# Shaping an antibody against ribosomal protein bS16

The surface this antibody covers runs from a short strand across two helices, with charged side chains scattered among small hydrophobic ones. It belongs to small ribosomal subunit protein bS16 from a Candidatus Acetothermia bacterium. All structures and binding effects here are computed, and none is measured.

The target: MAAKIRLKKVGRKGQASYRVVVLDGRKPRDAKVVDDLGFYDPKTDPATYEVKNDAALKWLMDGAKATSAVRDILSRAGVMAAWDAAKREQVASKGK

The starting antibody Fv: VH: QVQLVQSEAEVKKPGSSVKVSCKASGGSFLYLMISWVRQAPGQGLEWMGGIIPVANLTNYAQKFQGRVTITADKSTSTAYMELSSLRSEDTAVYYCARGNEPKPSSGGNVFAYWGQGTLVTVSS VL: DIQMTQSPSSLSASVGDRVTITCRASQSIWSSRNWYQQKPGKAPKLLIYAASRLQSGVPSRFSGSGSGTDFTLTISSLQPEDFATYYCQQGTWDSSTFGQGTKVEIK

This is the structural model for those sequences.
Amino acid sequence: MAAKIRLKKVGRKGQASYRVVVLDGRKPRDAKVVDDLGFYDPKTDPATYEVKNDAALKWLMDGAKATSAVRDILSRAGVMAAWDAAKREQVASKGK
Amino acid sequence: QVQLVQSEAEVKKPGSSVKVSCKASGGSFLYLMISWVRQAPGQGLEWMGGIIPVANLTNYAQKFQGRVTITADKSTSTAYMELSSLRSEDTAVYYCARGNEPKPSSGGNVFAYWGQGTLVTVSS
Amino acid sequence: DIQMTQSPSSLSASVGDRVTITCRASQSIWSSRNWYQQKPGKAPKLLIYAASRLQSGVPSRFSGSGSGTDFTLTISSLQPEDFATYYCQQGTWDSSTFGQGTKVEIK
């Protein structure tokens, strides 16, 4: 099945921060991380994130499914807008 | 190794257009934003806009909206910036730039790699 | 529209001095906060990205810090090759703004 893009909790209890990771969608929850796209720290003001926009976009175009939490981060990063535009570009080229 | 190679300097008359090229090699072309930044003589840096080639998605600074067109040719890994209705204050060095592929970026434009710059001189 | 204000606009310092350049954004948003060095006749060079991360190949005497609307570049011990103009930059995925620059002159 499609790969999944989700947050992976790192850091101590009550001090949570997250990696943005890609997992194989066919494996159980302990599945190997196949890519690490960056991090999200909700504790800072404003909240901090660092995302490999190019890698995230490529995974989405390759059919990966992002959780709602990841989609919010990727939307702020502009990745969701780029993905929507890329999908429209593909449809336009086929419609010729 | 990422390289950005730009077209040669140009001299233009007021009211004309200029189209500057930026050929990328090394690293990903399709998925990274290629941005254009200009610098007038003795002045600071000014972002003009950028493109994500795979998406054909462009963003322009408000100041340049309507005068700038940024395109990409995926088959040659080349981005272009066209600025129309040139005026003397458009005399500047025009750079292309892109981000650092393997490292995270905080969702904004980070310019890890720069072209050599293209001087565009607008004079009558 | 985000405005970026750098301070100071220029400074003179001696080799070995600690130099601090500050940048203030007109509003705080989720964005990349970066620092660049530019020498005369050359393209800018990325020093610091994401407020505090050192770009590969940049000497460790350069550091960045800050949060919200304020961020700084520090050179812990100024070297002769650090004569340059420095720019801060902030932007979102669809826009970018540079500060006006800080010229560092070595006495």
């Amino acid at each position: 099945m499609a790969a999944k893009i989700r947050l992976k909790k790192v850091g101590r209890k009550g001090q949570a921060s997250y990696r943005v990771v890609v997992l194989d969608g066919r494996k159980p929850r302990d599945a190997k991380v196949v890519d690490d796209l960056g991090f999200y720290d909700p504790k800072t003001d404003p909240a901090t994130y660092e995302v490999k926009n190019d890698a995230a976009l490529k995974w989405l175009m390759d059919g990966a499914k992002a959780t709602s939490a990841v989609r919010d981060i990727l939307s702020r990063a502009g990745v969701m807008a780029a993905w929507d535009a890329a999908k429209r570009e593909q449809v336009a080229s086929k419609g010729k | 190794q990422v390289q950005l190679v730009q077209s040669e300097a140009e001299v233009k008359k007021p009211g004309s257009s200029v189209k500057v090229s930026c050929k990328a090699s090394g690293g990903s072309f399709l998925y990274l934003m290629i941005s254009w930044v200009r610098q007038a003589p003795g002045q600071g840096l000014e972002w003009m806009g950028g493109i994500i080639p795979v998406a054909n998605l462009t963003n322009y600074a408000q100041k340049f909206q309507g005068r700038v067109t940024i395109t990409a040719d995926k088959s040659t890994s080349t981005a272009y910036m066209e600025l129309s209705s040139l005026r003397s204050e458009d005399t500047a060095v025009y750079y292309c730039a892109r981000g650092n592929e393997p490292k995270p970026s905080s969702g904004g434009n980070v310019f890890a790699y720069w072209g050599q710059g293209t001087l565009v001189t607008v004079s009558s | 529209d985000i405005q970026m204000t750098q301070s100071p606009s220029s400074l003179s310092a001696s080799v070995g001095d600690r130099v601090t350049i500050t940048c203030r954004a007109s509003q705080s948003i989720w964005s990349s906060r970066n620092w660049y060095q530019q020498k005369p006749g050359k393209a800018p060079k990325l020093l610091i990205y994401a407020a505090s991360r050192l770009q590969s190949g940049v000497p460790s005497r350069f550091s960045g810090s800050g949060s919200g609307t304020d961020f700084t570049l520090t050179i812990s011990s100024l070297q002769p090759e650090d004569f340059a103009t420095y720019y801060c930059q902030q932007g979102t995925w669809d826009s970018s703004t540079f500060g006006q620059g800080t010229k560092v002159e070595i006495k």

Numbering is sequential along each chain. Antibody residues are marked heavy or light, and all others are the target's.

At the start, heavy Y31 rests on the helix carrying D54, L57 and K58, while heavy A55 and heavy L57 meet the other helix around A82 and A85. CDR-H3 follows the strand from Y49 to V51. Light W30 lies against Y49 and R76, and light W93 against A77, G78 and A81. Each mutant is built on the running best and compared with it.

## The heavy-chain loops

Is heavy Y31V with heavy S105R predicted to make a better, worse or equivalent binder? A far worse one. Heavy Y31 lies across D54, L57 and K58, and heavy S105 in CDR-H3 hydrogen-bonds to the backbone of V51. The mutant cannot be placed reliably, so its contacts are unknown. Valine has less reach than tyrosine and arginine needs more room than serine, so either could be responsible.

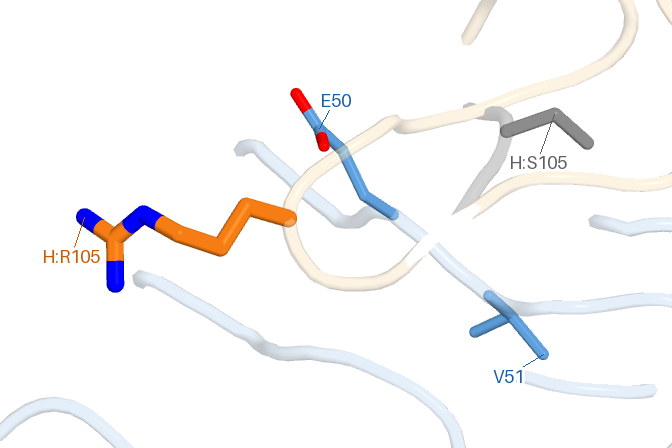
Heavy S105R near target E50 and V51, with the mutant laid onto the earlier pose, the old side chain gray, the new one orange and target residues blue. The close-ups each come from a single predicted structure, whose polar contacts are dashed; a bond that most other predictions lack is treated as absent in the text.

How does heavy K103I stack up against the running best in predicted binding? Roughly level. In this CDR-H3 position, lysine only grazes K52 and isoleucine only grazes E50. A side chain so lightly engaged can apparently trade charge for hydrophobicity at little cost. The starting design stays.

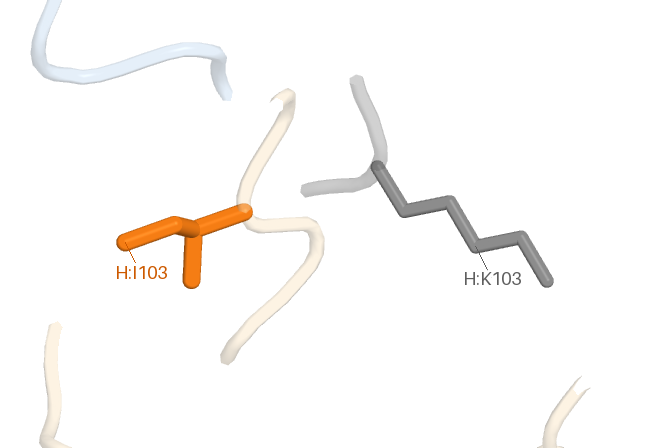
Heavy K103I, with the old binder laid onto the new pose and no target residue close enough to draw.

Does heavy V54A bring about stronger predicted binding? No, binding weakens. The CDR-H2 valine brushes L57, M61, A86 and E89, whereas alanine keeps no steady contact. The pose shifts: heavy L32 leaves D54, heavy P104 leaves K52, and heavy S105 moves its backbone pairing from V51 to Y49. Even a light touch between the helices may help seat the antibody.

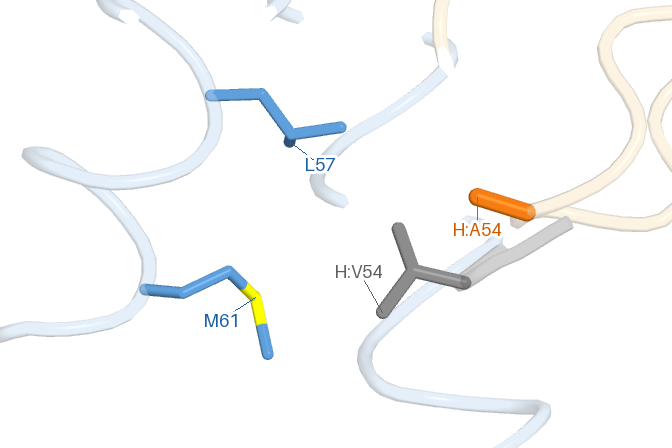
Heavy V54A beside target L57 and M61.

## The light chain and the helical face

Is the modelled effect of light D94P on affinity enhancing, neutral or detrimental? Enhancing, and this mutant becomes the running best. Neither residue at this CDR-L3 position touches the target steadily. Elsewhere, heavy P104 comes off E50, light W93 comes off A81, and heavy S106 loses its hydrogen bond to Y49, so contacts do not explain the gain. Proline may stiffen the loop, or removing the charge may help.

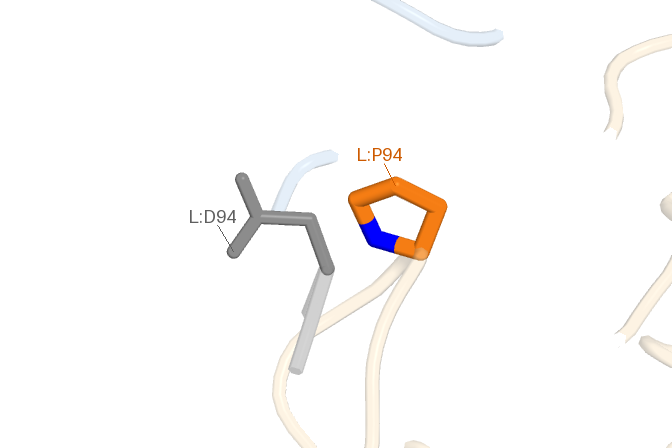
Light D94P, with no target residue close enough to draw.

Is heavy Y31F expected to harm binding? No, it is neutral. Phenylalanine keeps this CDR-H1 position against D54, L57 and K58 and also reaches M61. The ring therefore seems to do the work, with little help from the hydroxyl. The running best keeps tyrosine.

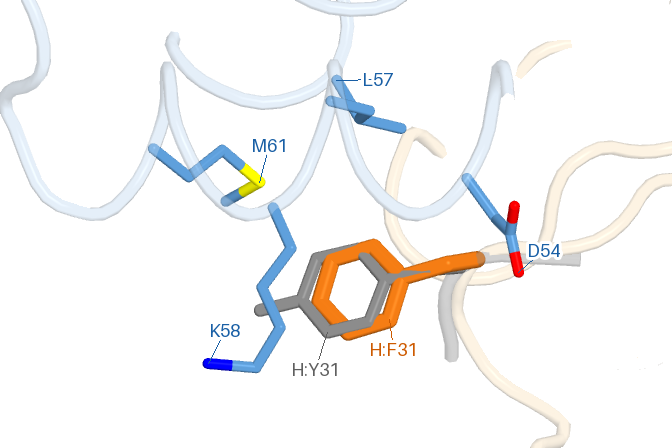
Heavy Y31F against target D54, L57, K58 and M61.

Should we expect a better, worse or equivalent binder from heavy P104L with heavy G107A? A worse one. Within CDR-H3, leucine replaces a proline that currently has no steady contact, meeting N53 and A77 and pairing its backbone with V51. Alanine loses the glycine's faint touch on E50 and V51. The pose shifts, bringing the backbones of heavy Y31 and heavy P102 to N53 but taking heavy L32 off D54. The loop may need glycine's flexibility, though the pair cannot tell us.

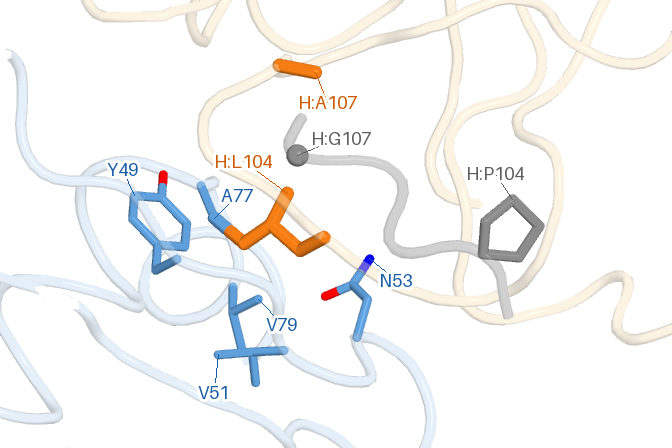
Heavy P104L and heavy G107A near target Y49, V51, N53, A77 and V79, with the old binder laid onto the new pose.

Where does heavy A55W with light S32R stand in predicted binding? Behind the running best. The CDR-H2 alanine sits on A85 and A86, while tryptophan keeps A86 and spreads onto L57, K58 and M61. In CDR-L1, arginine replaces an unengaged serine, forming a salt bridge with E50 and hydrogen bonds to N53 and the backbone of A77. But the pose shifts and heavy Y31 comes off D54 and L57. The larger side chains plausibly win their contacts at the expense of the existing fit.

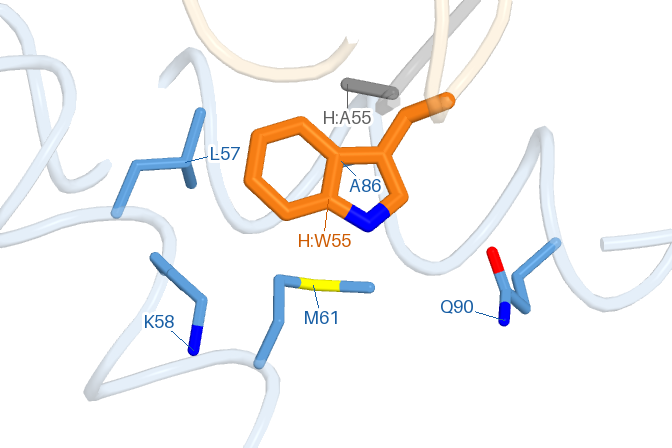
Heavy A55W near target L57, K58, M61, A86 and Q90, with the old binder laid onto the new pose.

## CDR-H3 and its neighbours

Does heavy P102S strengthen modelled binding? Yes, and it is carried forward. With proline, the backbone here hydrogen-bonds to K52. With serine it bonds to D54 instead, and heavy L57 gains contact with A81. Opening the proline ring frees a backbone NH and lets the loop relax, which could suit an acidic neighbour such as D54.

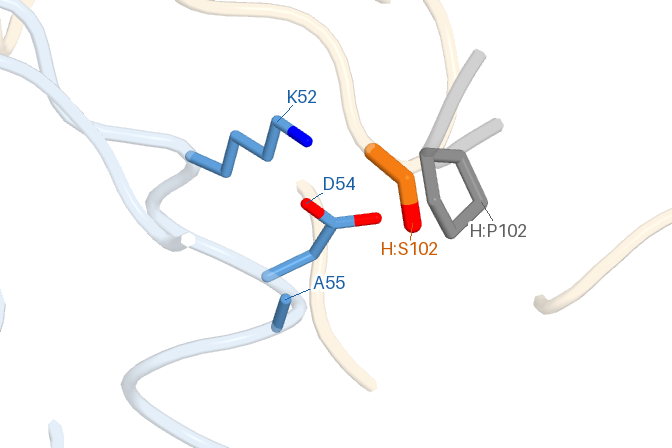
Heavy P102S near target K52, D54 and A55.

Would heavy S102I be enhancing, neutral or detrimental to predicted affinity? Severely detrimental, so serine stays. The hydrogen bond to D54 disappears and isoleucine finds no steady contact. Light S31 gains Y49, and light A50 and light R53 gain E50, without making up the difference. Isoleucine also has a backbone NH, so that alone is not enough. With serine ahead of both alternatives, the position appears to prefer something small and polar.

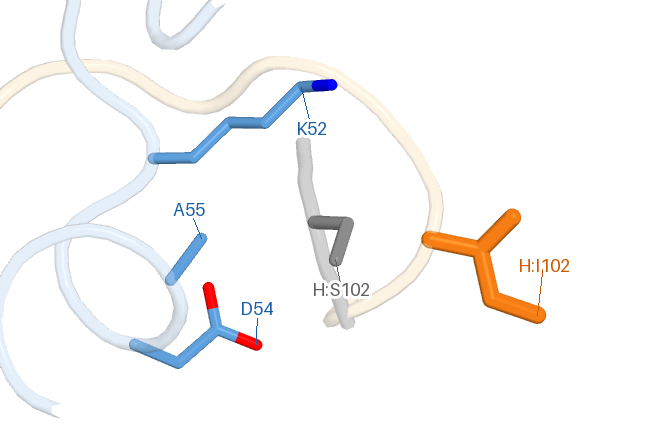
Heavy S102I near target K52, D54 and A55.

Is heavy M33I with heavy P104L deleterious to computed binding? Yes. Neither residue at heavy position 33, in CDR-H1, has a steady target contact. Heavy P104 now lies on E50 and K52, and leucine keeps these and adds V51. Meanwhile CDR-H2 loosens: heavy V54 leaves M61, heavy A55 leaves A82, and heavy L57 leaves A81. The methionine may support that loop from within, but either mutation could cause the loss.

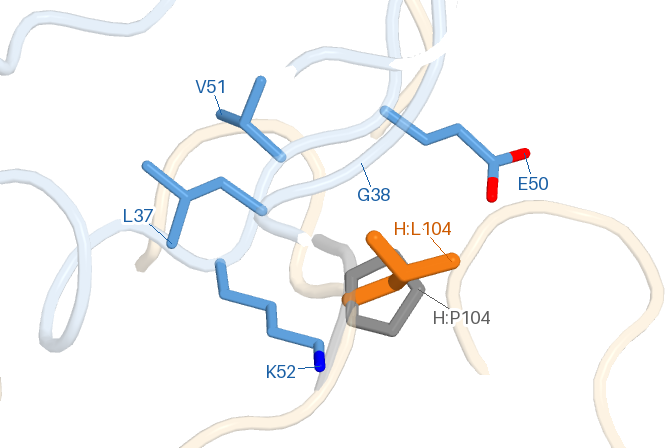
Heavy P104L near target L37, G38, E50, V51 and K52.

What do the predictions make of heavy Y31F with heavy V54K: better, worse or equivalent? Worse. Phenylalanine preserves the contacts with D54, L57 and K58. Valine is by now seated on M61, whereas lysine only skims M61, A86 and E89, forming no salt bridge. Light W30 also loses P46. Since heavy Y31F alone is neutral in an earlier background, suspicion falls on lysine. Like alanine, it seems a poor substitute for a compact hydrophobic group that reaches M61.

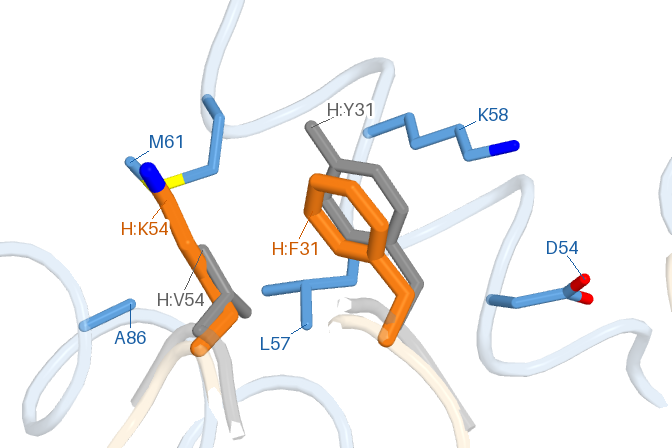
Heavy Y31F and heavy V54K near target D54, L57, K58, M61 and A86.

How does heavy P104L with heavy G108F compare in modelled binding? Ahead of the running best, and both mutations are kept. Leucine trades the proline's E50 and K52 for F39, E50 and V51. Farther along CDR-H3, phenylalanine replaces an unengaged glycine and settles on N53, G78 and A82. Light A50 gains E50, while light R53 loses its salt bridge there. Small residues such as G78 and A82 plausibly leave room for a ring. Heavy P104L also appears in losing pairs, which points toward the phenylalanine, but neither mutation is tested alone.

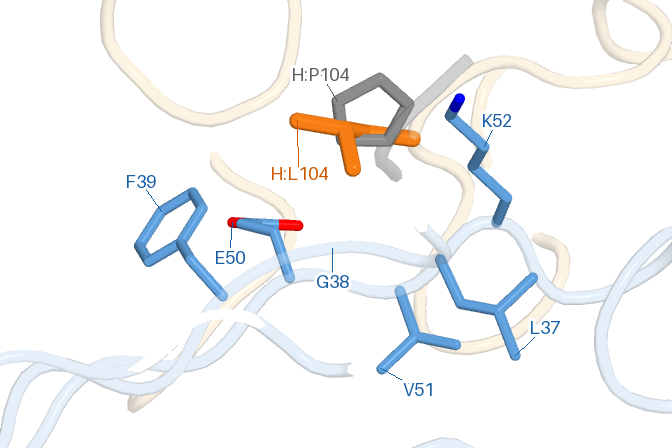
Heavy P104L near target L37, G38, F39, E50, V51 and K52.

## Along the helices and the strand

Does heavy L32F with light S28P yield stronger predicted binding? No, weaker. Heavy position 32 in CDR-H1 still meets D54, and light position 28 in CDR-L1 still meets P46, but heavy L104 slips off V51. The extra bulk or the stiffer backbone might disturb neighbouring loops, though the unchanged local contacts explain little.

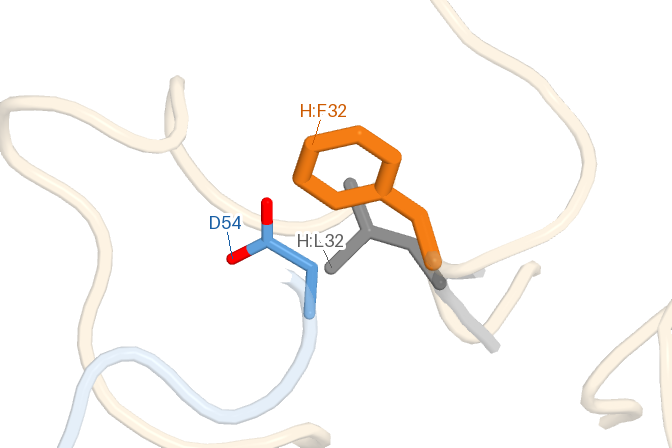
Heavy L32F beside target D54.

How should we class the computed effect of heavy I52M on affinity? Detrimental. The CDR-H2 isoleucine only brushes L57 and A82, while methionine rests on A82 and heavy F108 loses that same residue. Heavy L104 gains K52, and the backbones of heavy S106 and heavy G107 gain hydrogen bonds to Y49 and N53. The likely lesson is competition, with the longer side chain displacing a useful ring.

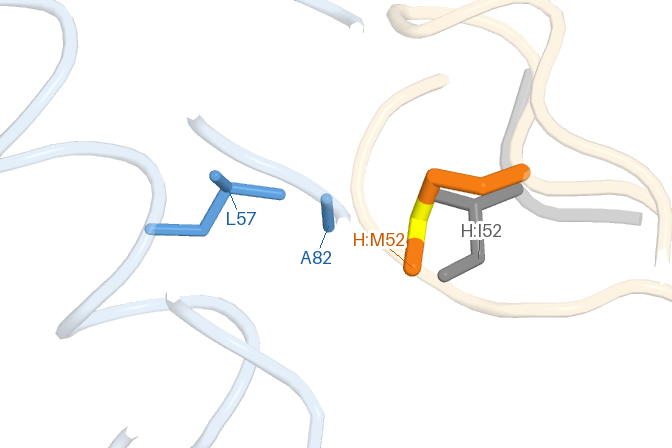
Heavy I52M near target L57 and A82.

Is heavy N56P with heavy F108T predicted to damage binding? Yes, badly. The CDR-H2 asparagine lies against E89, whereas proline just grazes A85. Threonine gives up the ring's hold on N53, G78 and A82 and merely brushes N53 and A77. Heavy A55 leaves A82, heavy K74 in the framework loses its salt bridge to E89, and heavy E101 comes close to the like-charged D54. Both mutations weaken contact with the same helical region, so the blame cannot be divided.

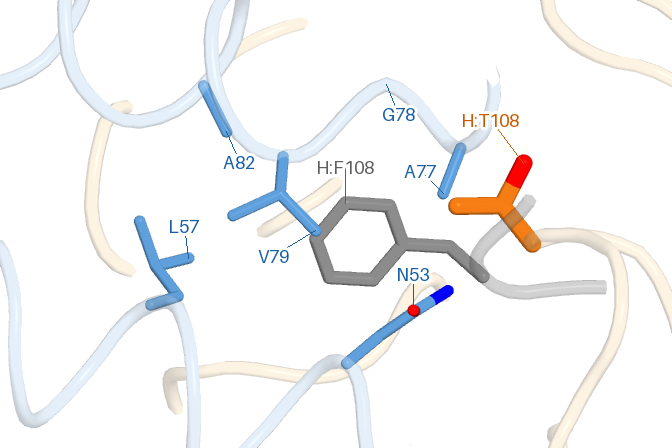
Heavy F108T near target N53, L57, A77, G78, V79 and A82.

Is heavy S105R, on its own, a better, worse or equivalent binder by prediction? Worse. Serine pairs its backbone with V51 and bonds to N53 through both backbone and side chain. Arginine exchanges all this for contact and a salt bridge with E50. Heavy L104 comes off E50 and V51, and light W93 comes off A81. An exposed charge pair seems poor compensation for a close fit along the strand.

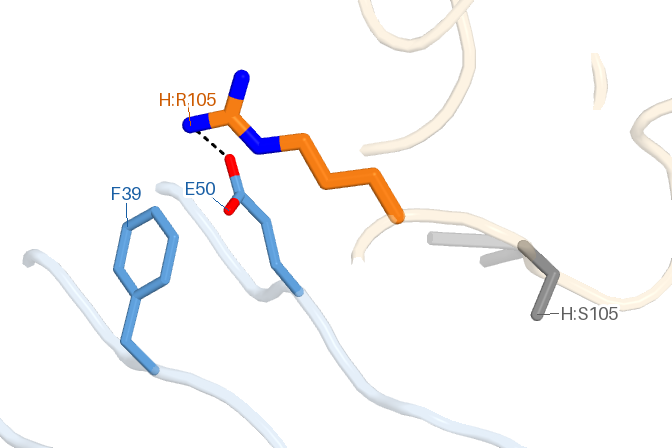
Heavy S105R near target F39 and E50, with the old binder laid onto the new pose.

How does heavy A55F with heavy S105F fare in computed binding? Far behind the running best. Alanine nestles against A82, A85 and A86, and serine bonds to V51 and N53. With both replaced, no trustworthy pose emerges. Crowding would fit the other large substitutions at these positions, but we cannot say which ring matters more.

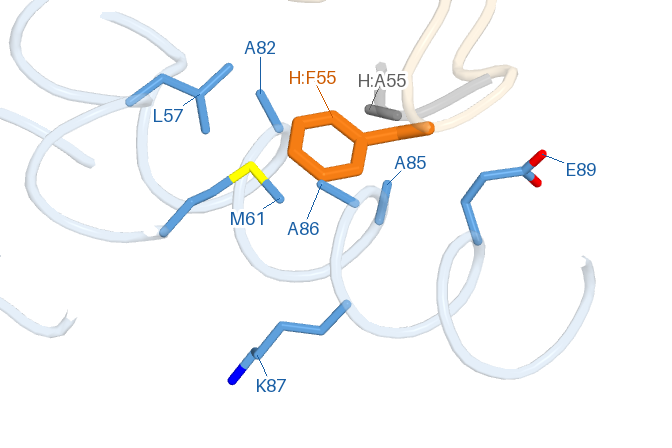
Heavy A55F near target L57, M61, A82, A85, A86, K87 and E89, with the mutant laid onto the earlier pose.

## The whole interface

The best design overall carries light D94P, heavy P102S, heavy P104L and heavy G108F. It is predicted to bind far better than the start, with a confidently modelled interface.

Its sequence: VH: QVQLVQSEAEVKKPGSSVKVSCKASGGSFLYLMISWVRQAPGQGLEWMGGIIPVANLTNYAQKFQGRVTITADKSTSTAYMELSSLRSEDTAVYYCARGNESKLSSGFNVFAYWGQGTLVTVSS VL: DIQMTQSPSSLSASVGDRVTITCRASQSIWSSRNWYQQKPGKAPKLLIYAASRLQSGVPSRFSGSGSGTDFTLTISSLQPEDFATYYCQQGTWPSSTFGQGTKVEIK

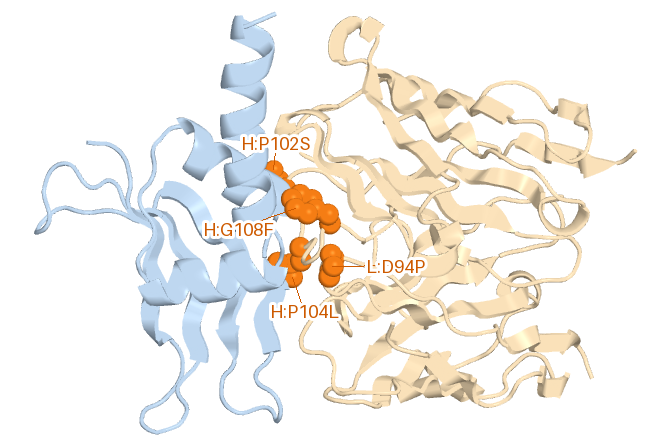
The final complex, with the target pale blue, the binder pale orange and side chains that differ from the start as orange spheres.

What does this target want from a binder? Along the stretch from Y49 to D54, the predictions favor a close-lying CDR-H3 that makes backbone hydrogen bonds, with small polar serines at heavy 102 and 105. They favor leucine at heavy 104, against F39 and V51, together with phenylalanine at heavy 108, over G78 and A82.

On the helices, they favor an aromatic ring at heavy 31 across D54, L57 and K58, compact hydrophobic residues at heavy 52 and 54, and probably a small alanine at heavy 55. Heavy N56 and heavy K74 attend to E89. Light W30 and light W93 cover the patches around Y49 and G78, though neither is varied, and proline at light 94 appears to help indirectly.

The predictions argue against bulk at heavy 102 and 105, probably also at heavy 55, and against shortening heavy 54 or lengthening heavy 52. They also discourage pursuing a salt bridge to E50 when it costs the fit along the strand or the helices.